# Nanobody designs against a Pseudomonadota helix-turn-helix protein

Target, a helix-turn-helix protein from Pseudomonadota: MLTGAQIRMARGYLNWSVARLEEASGVSATTIKRMEKSEGIPKTMSDKLVDIRRVFEGAGLEFTPENGHAAGVRPRLKPEASSE

Starting nanobody, numbered sequentially along the chain: QVQLVESGGGLVQAGGSLRLSCAASRSIASINLLGWYRQAPGKQRELVADINKKGDTNYADSVKGRFTIARDNAKNTAYLQMNSLKPEDTAVYYCNALSRSYSNGALWGQGTQVTVSS

Co-folded model of the target and the binder:
């Protein structure tokens, strides 16, 4: 599950405002701000969290789990080659 | 299948200009965010610029004032005008399209090489 810190870090990597993330994801700016302030994201937001994660992954970012160190975000090493 | 094809790369002297094009095989009118990314050898891929459906732009700090992104929905093409090029701009440039209707969230082009000599 993405954390508010991971969302903030991902926006920083892309130099995106909350409004830009809203545009890309379809998740309202109010909801995004609430997610970013939360340490834990309520389960009732899980559909919107999936949308946020997809947008960032589509923009070439990879989220790292909390596994011996803090959860984070980094650019993907290879461009994604998939098409629909 | 929607495809993105980059063109316009090449070798240019520092201070020079290039215009990159990203041609889409289908309409781009519904694409939420069109963008350019770049990756230099041994470096992480980074955002260069993106543009939304309304034409609102966003730029990396390293290119502000030098690069301009545009989209032309009638031609299904995004453009990156690169002025005042520096050797640090040398990279493979990739076009990216983000749409909520794509199952993987995004489409990427294969890239075009830009080389800036000093």
């Amino acid at each position: 599950m993405l954390t508010g810190a991971q969302i903030r870090m991902a926006r920083g990597y892309l130099n995106w405002s909350v409004a830009r993330l809203e545009e890309a994801s379809g998740v309202s700016a109010t909801t995004i701000k609430r997610m970013e302030k939360s340490e834990g994201i309520p389960k009732t937001m899980s559909d919107k969290l999936v949308d946020i994660r997809r947008v960032f992954e589509g923009a070439g970012l990879e989220f790292t789990p909390e596994n011996g160190h803090a959860a984070g975000v980094r650019p993907r090493l290879k461009p994604e080659a998939s098409s629909e | 299948q929607v495809q993105l094809v980059e063109s316009g790369g090449g070798l240019v002297q520092a201070g020079g200009s290039l215009r990159l094009s990203c041609a889409a095989s289908r309409s781009i009118a519904s694409i939420n965010l069109l963008g350019w990314y770049r990756q230099a050898p041994g470096k992480q891929r980074e955002l260069v610029a993106d543009i939304n459906k309304k034409g609102d732009t966003n730029y990396a700090d390293s290119v502000k004032g030098r690069f301009t992104i545009a989209r032309d929905n009638a031609k299904n093409t995004a453009y990156l005008q690169m002025n005042s090029l520096k050797p640090e701009d040398t990279a493979v440039y990739y076009c990216n399209a983000l749409s909520r209707s794509y199952s993987n969230g995004a489409l990427w082009g294969q890239g075009t090489q830009v080389t800036v000599s000093s």

All structures and binding effects described here were computed, and none was measured.

## The CDR2 face and the CDR3 loop

The first design made N58V in CDR2, and computed binding went down. The binder's Asn58 had hydrogen-bonded to the backbone of target Leu14 and Asn15, which a valine side chain cannot do. The variant could not be placed reliably on the target, and the starting design remained the running best.

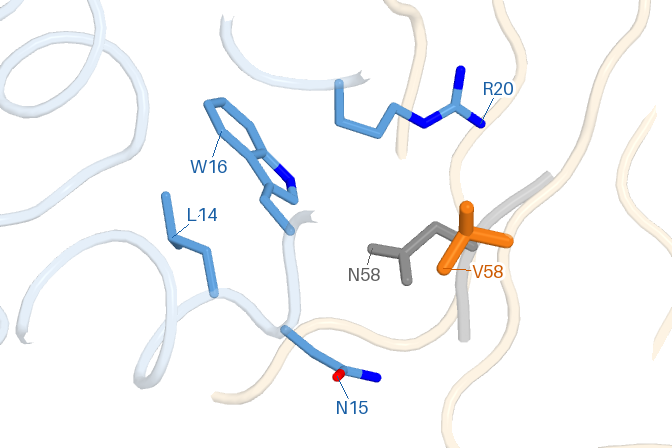
N58V near target Leu14, Asn15, Trp16 and Arg20, with the old side chain gray, the new one orange and target residues blue. In every panel, a dashed line is a polar contact in that particular model; the text counts only contacts that most of the models share.

S103P, in CDR3, left computed binding about level and was not kept. Serine had only grazed target Arg54 and Glu84, and proline grazed Arg54 alone. The binder's Arg100 also lost contact with target Ser25, at no evident cost.

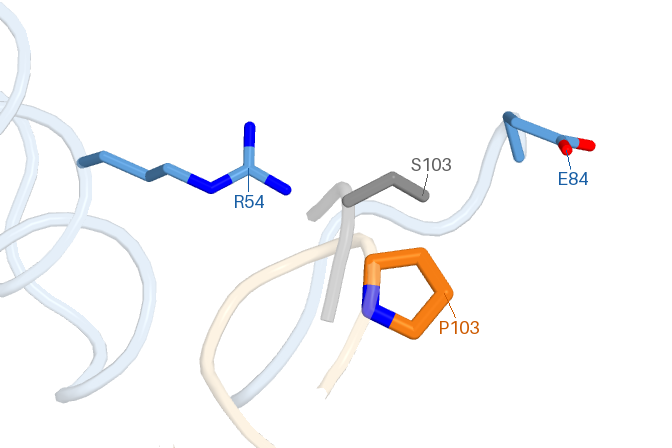
S103P with target Arg54 and Glu84.

With D50Y in CDR2, computed binding fell sharply. Asp50 had formed a hydrogen bond to target Trp16 and a salt bridge with Arg20. Tyrosine gave no dependable binding arrangement, probably because it removed the charge facing Arg20 and put a large ring in its place.

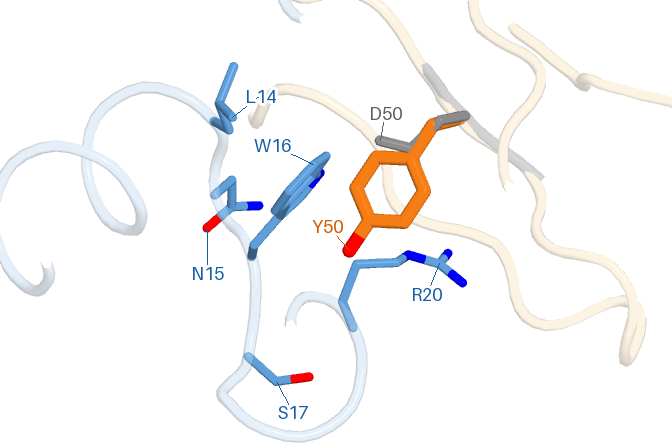
D50Y laid onto the earlier design's pose, with target Leu14, Asn15, Trp16, Ser17 and Arg20.

## CDR3 beside target Gly58

A106G was expected to help and became the running best. Alanine had rested against target Gly58, whereas glycine only brushed it, and the binder's Asp50 gained a backbone hydrogen bond to target Arg20. Removing the methyl group may have let the two proteins settle together more comfortably.

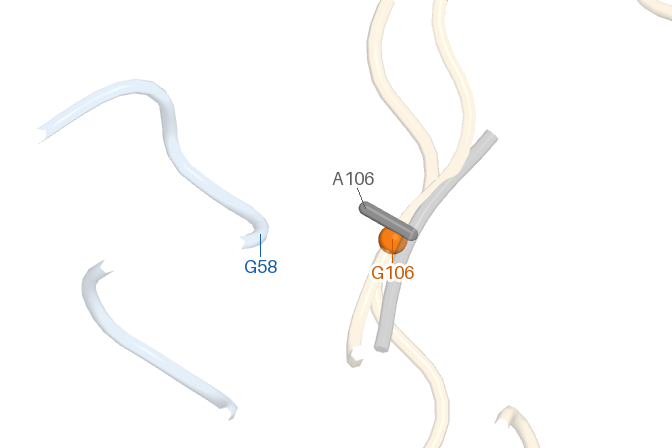
A106G with target Gly58.

At the same position, G106N sent computed binding far down. Where glycine had made only faint contact with target Gly58, asparagine left the placement of the nanobody uncertain. There may have been too little room for its side chain, or the loop may have needed glycine's flexibility.

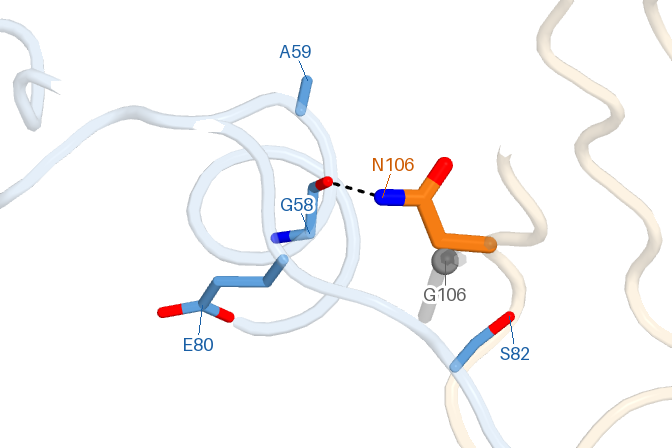
G106N with target Gly58, Ala59, Glu80 and Ser82.

## The target's Asn15 loop and the CDR3 contacts

N58I was expected to hurt relative to the running best, which still carried only A106G. Isoleucine lay against target Arg20 but gave up asparagine's hydrogen bonds to Asn15 and the Leu14 backbone. The backbone hydrogen bonds from binder Asp50 to target Arg20 and from binder Tyr59 to target Asn15 also disappeared. One nonpolar contact apparently could not replace this polar network.

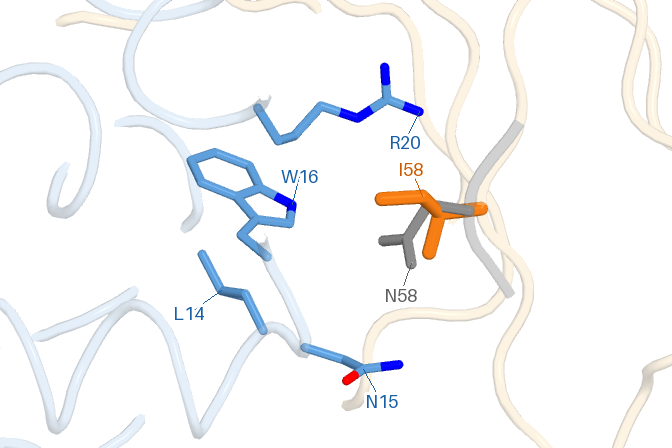
N58I with target Leu14, Asn15, Trp16 and Arg20.

Computed binding hardly moved with S103R, so serine stayed. In the running best, residue 103 hydrogen-bonded to target Arg54 through its own backbone, and arginine did the same. A contact made by the main chain can survive very different side chains.

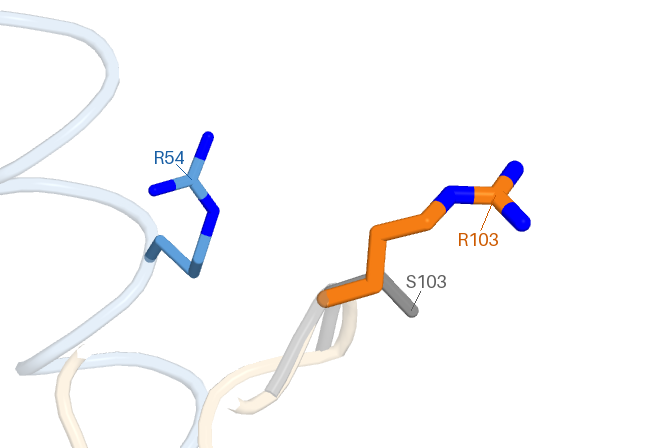
S103R with target Arg54.

R100T, also in CDR3, lowered computed binding. Threonine kept the contact with target Ser25 but lost arginine's hydrogen bond to the Glu23 backbone, and binder Ser103 lost its bond to target Arg54. Binder Asn32 and Gln39 gained bonds to the backbone of target Glu23 and Leu77, respectively, but these did not compensate. Arginine's long reach probably suited this spot.

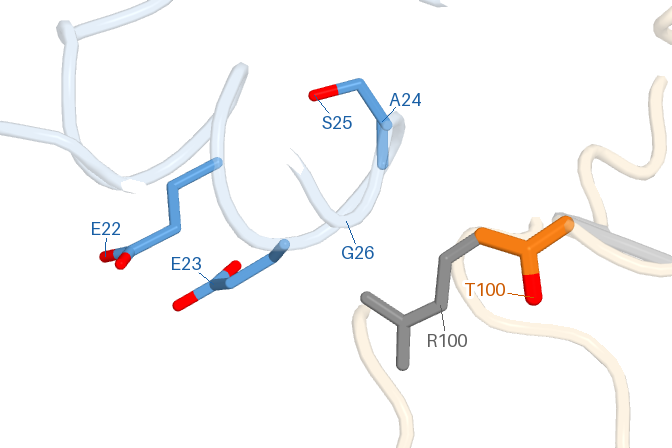
R100T with target Glu22, Glu23, Ala24, Ser25 and Gly26.

The next design, G106S, was expected to hurt. Serine sat against target Gly58 and hydrogen-bonded to its backbone, more contact than glycine had made, so the contacts did not explain the decline. With alanine, asparagine and serine all behind glycine, the position seemed to favor having no side chain.

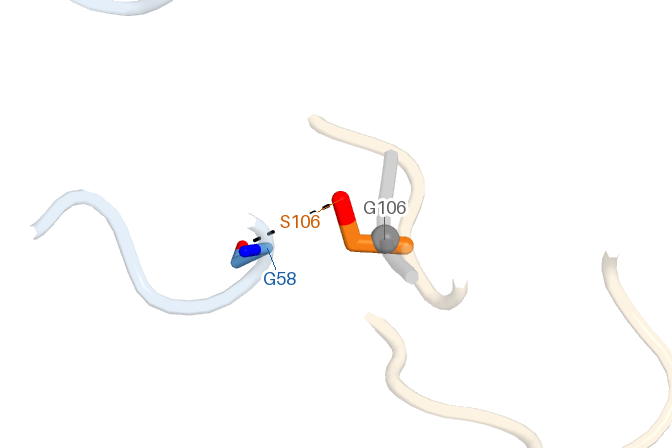
G106S with target Gly58.

## Around target Trp16 and Arg20

D56Y in CDR2 brought a large drop in computed binding. Tyrosine kept the backbone hydrogen bond to target Arg20 and removed a negative charge close to target Glu23. Binder Asn58 lost its bond to target Asn15, while binder Asn32 and Tyr102 gained bonds to target Glu23 and Arg54, respectively. These shifts did not readily account for so large a drop, though an acid near Arg20 may have been useful, or the ring too bulky.

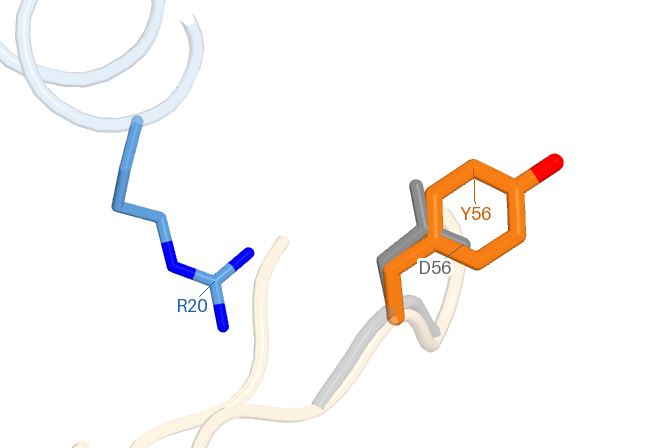
D56Y with target Arg20.

Computed binding also went far down with N58L. Leucine could not supply asparagine's hydrogen bonds to target Leu14 and Asn15, and no trustworthy complex emerged. Valine, isoleucine and leucine had now all fallen short, which pointed to a need for a polar group here.

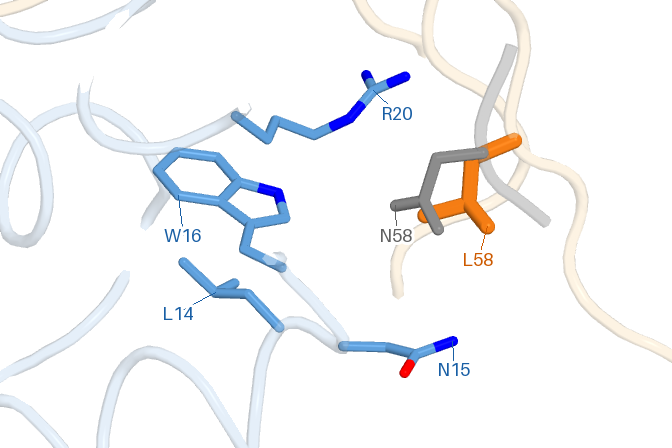
N58L with target Leu14, Asn15, Trp16 and Arg20.

N52L, in CDR2, was expected neither to help nor to hurt, and it was not carried forward. Asparagine had touched and hydrogen-bonded to target Glu23, whereas leucine lay against both Glu23 and Arg20. Binder Asn58 gained contact with Arg20 as Leu33 lost it. Contact with the carbon portions of these charged side chains may have offset the missing hydrogen bond.

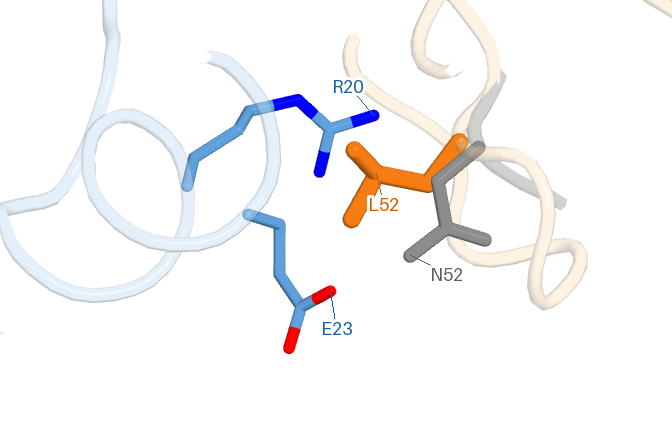
N52L with target Arg20 and Glu23.

D56E made no real difference to computed binding, and aspartate stayed. Glutamate preserved both the backbone hydrogen bond to target Arg20 and the nearness to the like-charged Glu23. The position thus tolerated a longer acid much better than an aromatic ring.

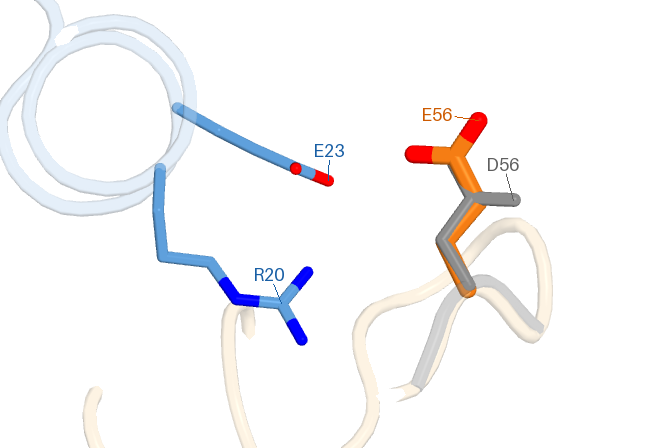
D56E with target Arg20 and Glu23.

L98K, in CDR3, was expected to hurt badly. Leu98 had nestled against target Trp16, Gly58 and Ala59, and with lysine the complex could not be modelled convincingly. Burying a charge in this largely nonpolar patch was the likely cost.

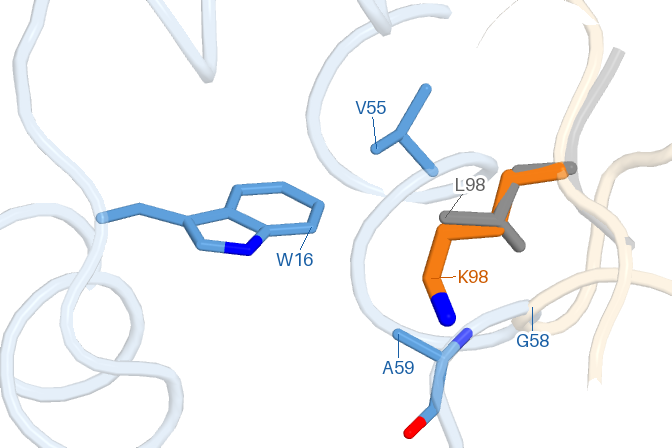
L98K laid onto the earlier design's pose, with target Trp16, Val55, Gly58 and Ala59.

## CDR1 beside target Glu23 and Ala24

Computed binding went up with N32S, which joined A106G in the running best. Both asparagine and serine only skimmed target Glu23 and Ala24, so the local contacts offered no explanation. In CDR3, Asn104 gained a backbone hydrogen bond to target Glu84, while Ser103 lost its bond to Arg54. The benefit may have been indirect.

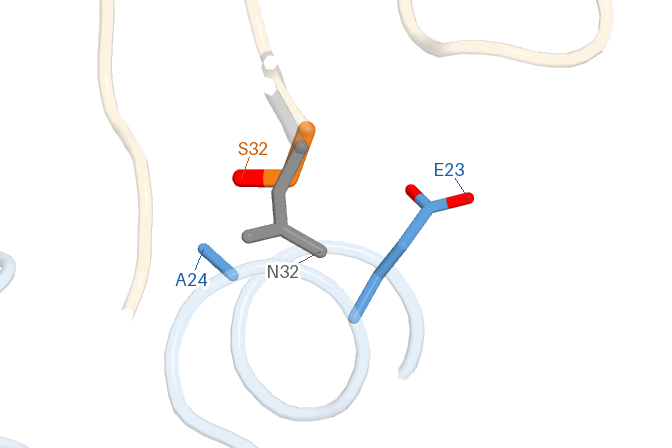
N32S with target Glu23 and Ala24.

S32P took computed binding down from that running best. Proline made the same faint contacts with target Glu23 and Ala24, but binder Gln1 and Val2 lost their hydrogen bonds to target Ser83 and Glu84, and binder Tyr37 lost contact with target Leu14. Proline's rigid backbone may have reshaped CDR1 and shifted the fit elsewhere.

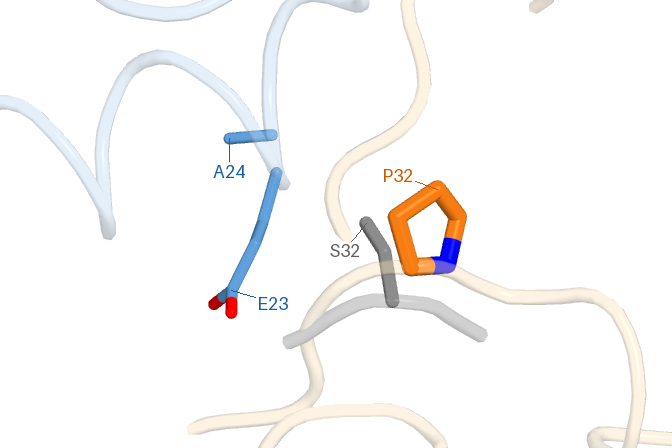
S32P with target Glu23 and Ala24.

## What the target wants from a binder

The best design overall carried N32S/A106G. Its computed binding was far above that of the starting design, and its interface was predicted with confidence.

Final sequence: QVQLVESGGGLVQAGGSLRLSCAASRSIASISLLGWYRQAPGKQRELVADINKKGDTNYADSVKGRFTIARDNAKNTAYLQMNSLKPEDTAVYYCNALSRSYSNGGLWGQGTQVTVSS

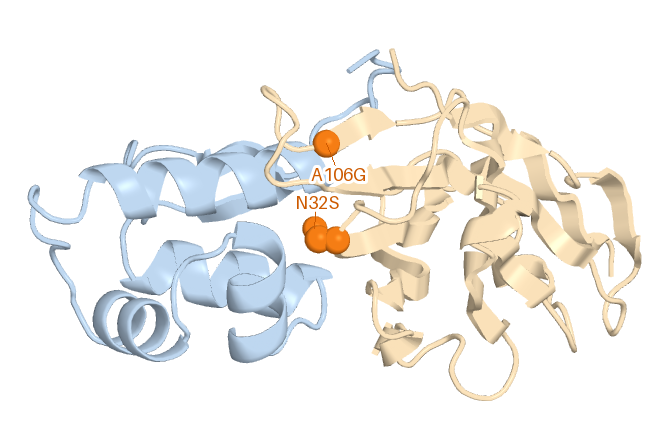
The final complex, with the target pale blue, the binder pale orange and the side chains that differ from the start as orange spheres.

The predictions favored a polar CDR2 face against target residues Leu14 to Arg20. Binder position 50 was best left as aspartate, pairing with Arg20 and hydrogen-bonding to Trp16, and position 58 as asparagine, bonding to Leu14 and Asn15. Either acid served at 56. In CDR3, they favored nonpolar leucine at 98 against target Trp16, Gly58 and Ala59, and arginine at 100 near Ser25 and Gly26.

Both gains came from smaller residues that made little direct contact: glycine at binder position 106 and serine at 32. Positions 52 and 103 tolerated the changes tried without improving. The binder's Tyr37 and Leu47 against target Leu14, and its Asn96 and Trp108 bonded to the target's Gly58 backbone, also supported the modelled interface but were never varied.

The predictions argued against tyrosine at binder positions 50 and 56, branched nonpolar residues at 58, lysine at 98, threonine at 100, proline at 32 and adding a side chain at 106. They favored preserving the polar network and the nonpolar patch while keeping the residues at 32 and 106 small.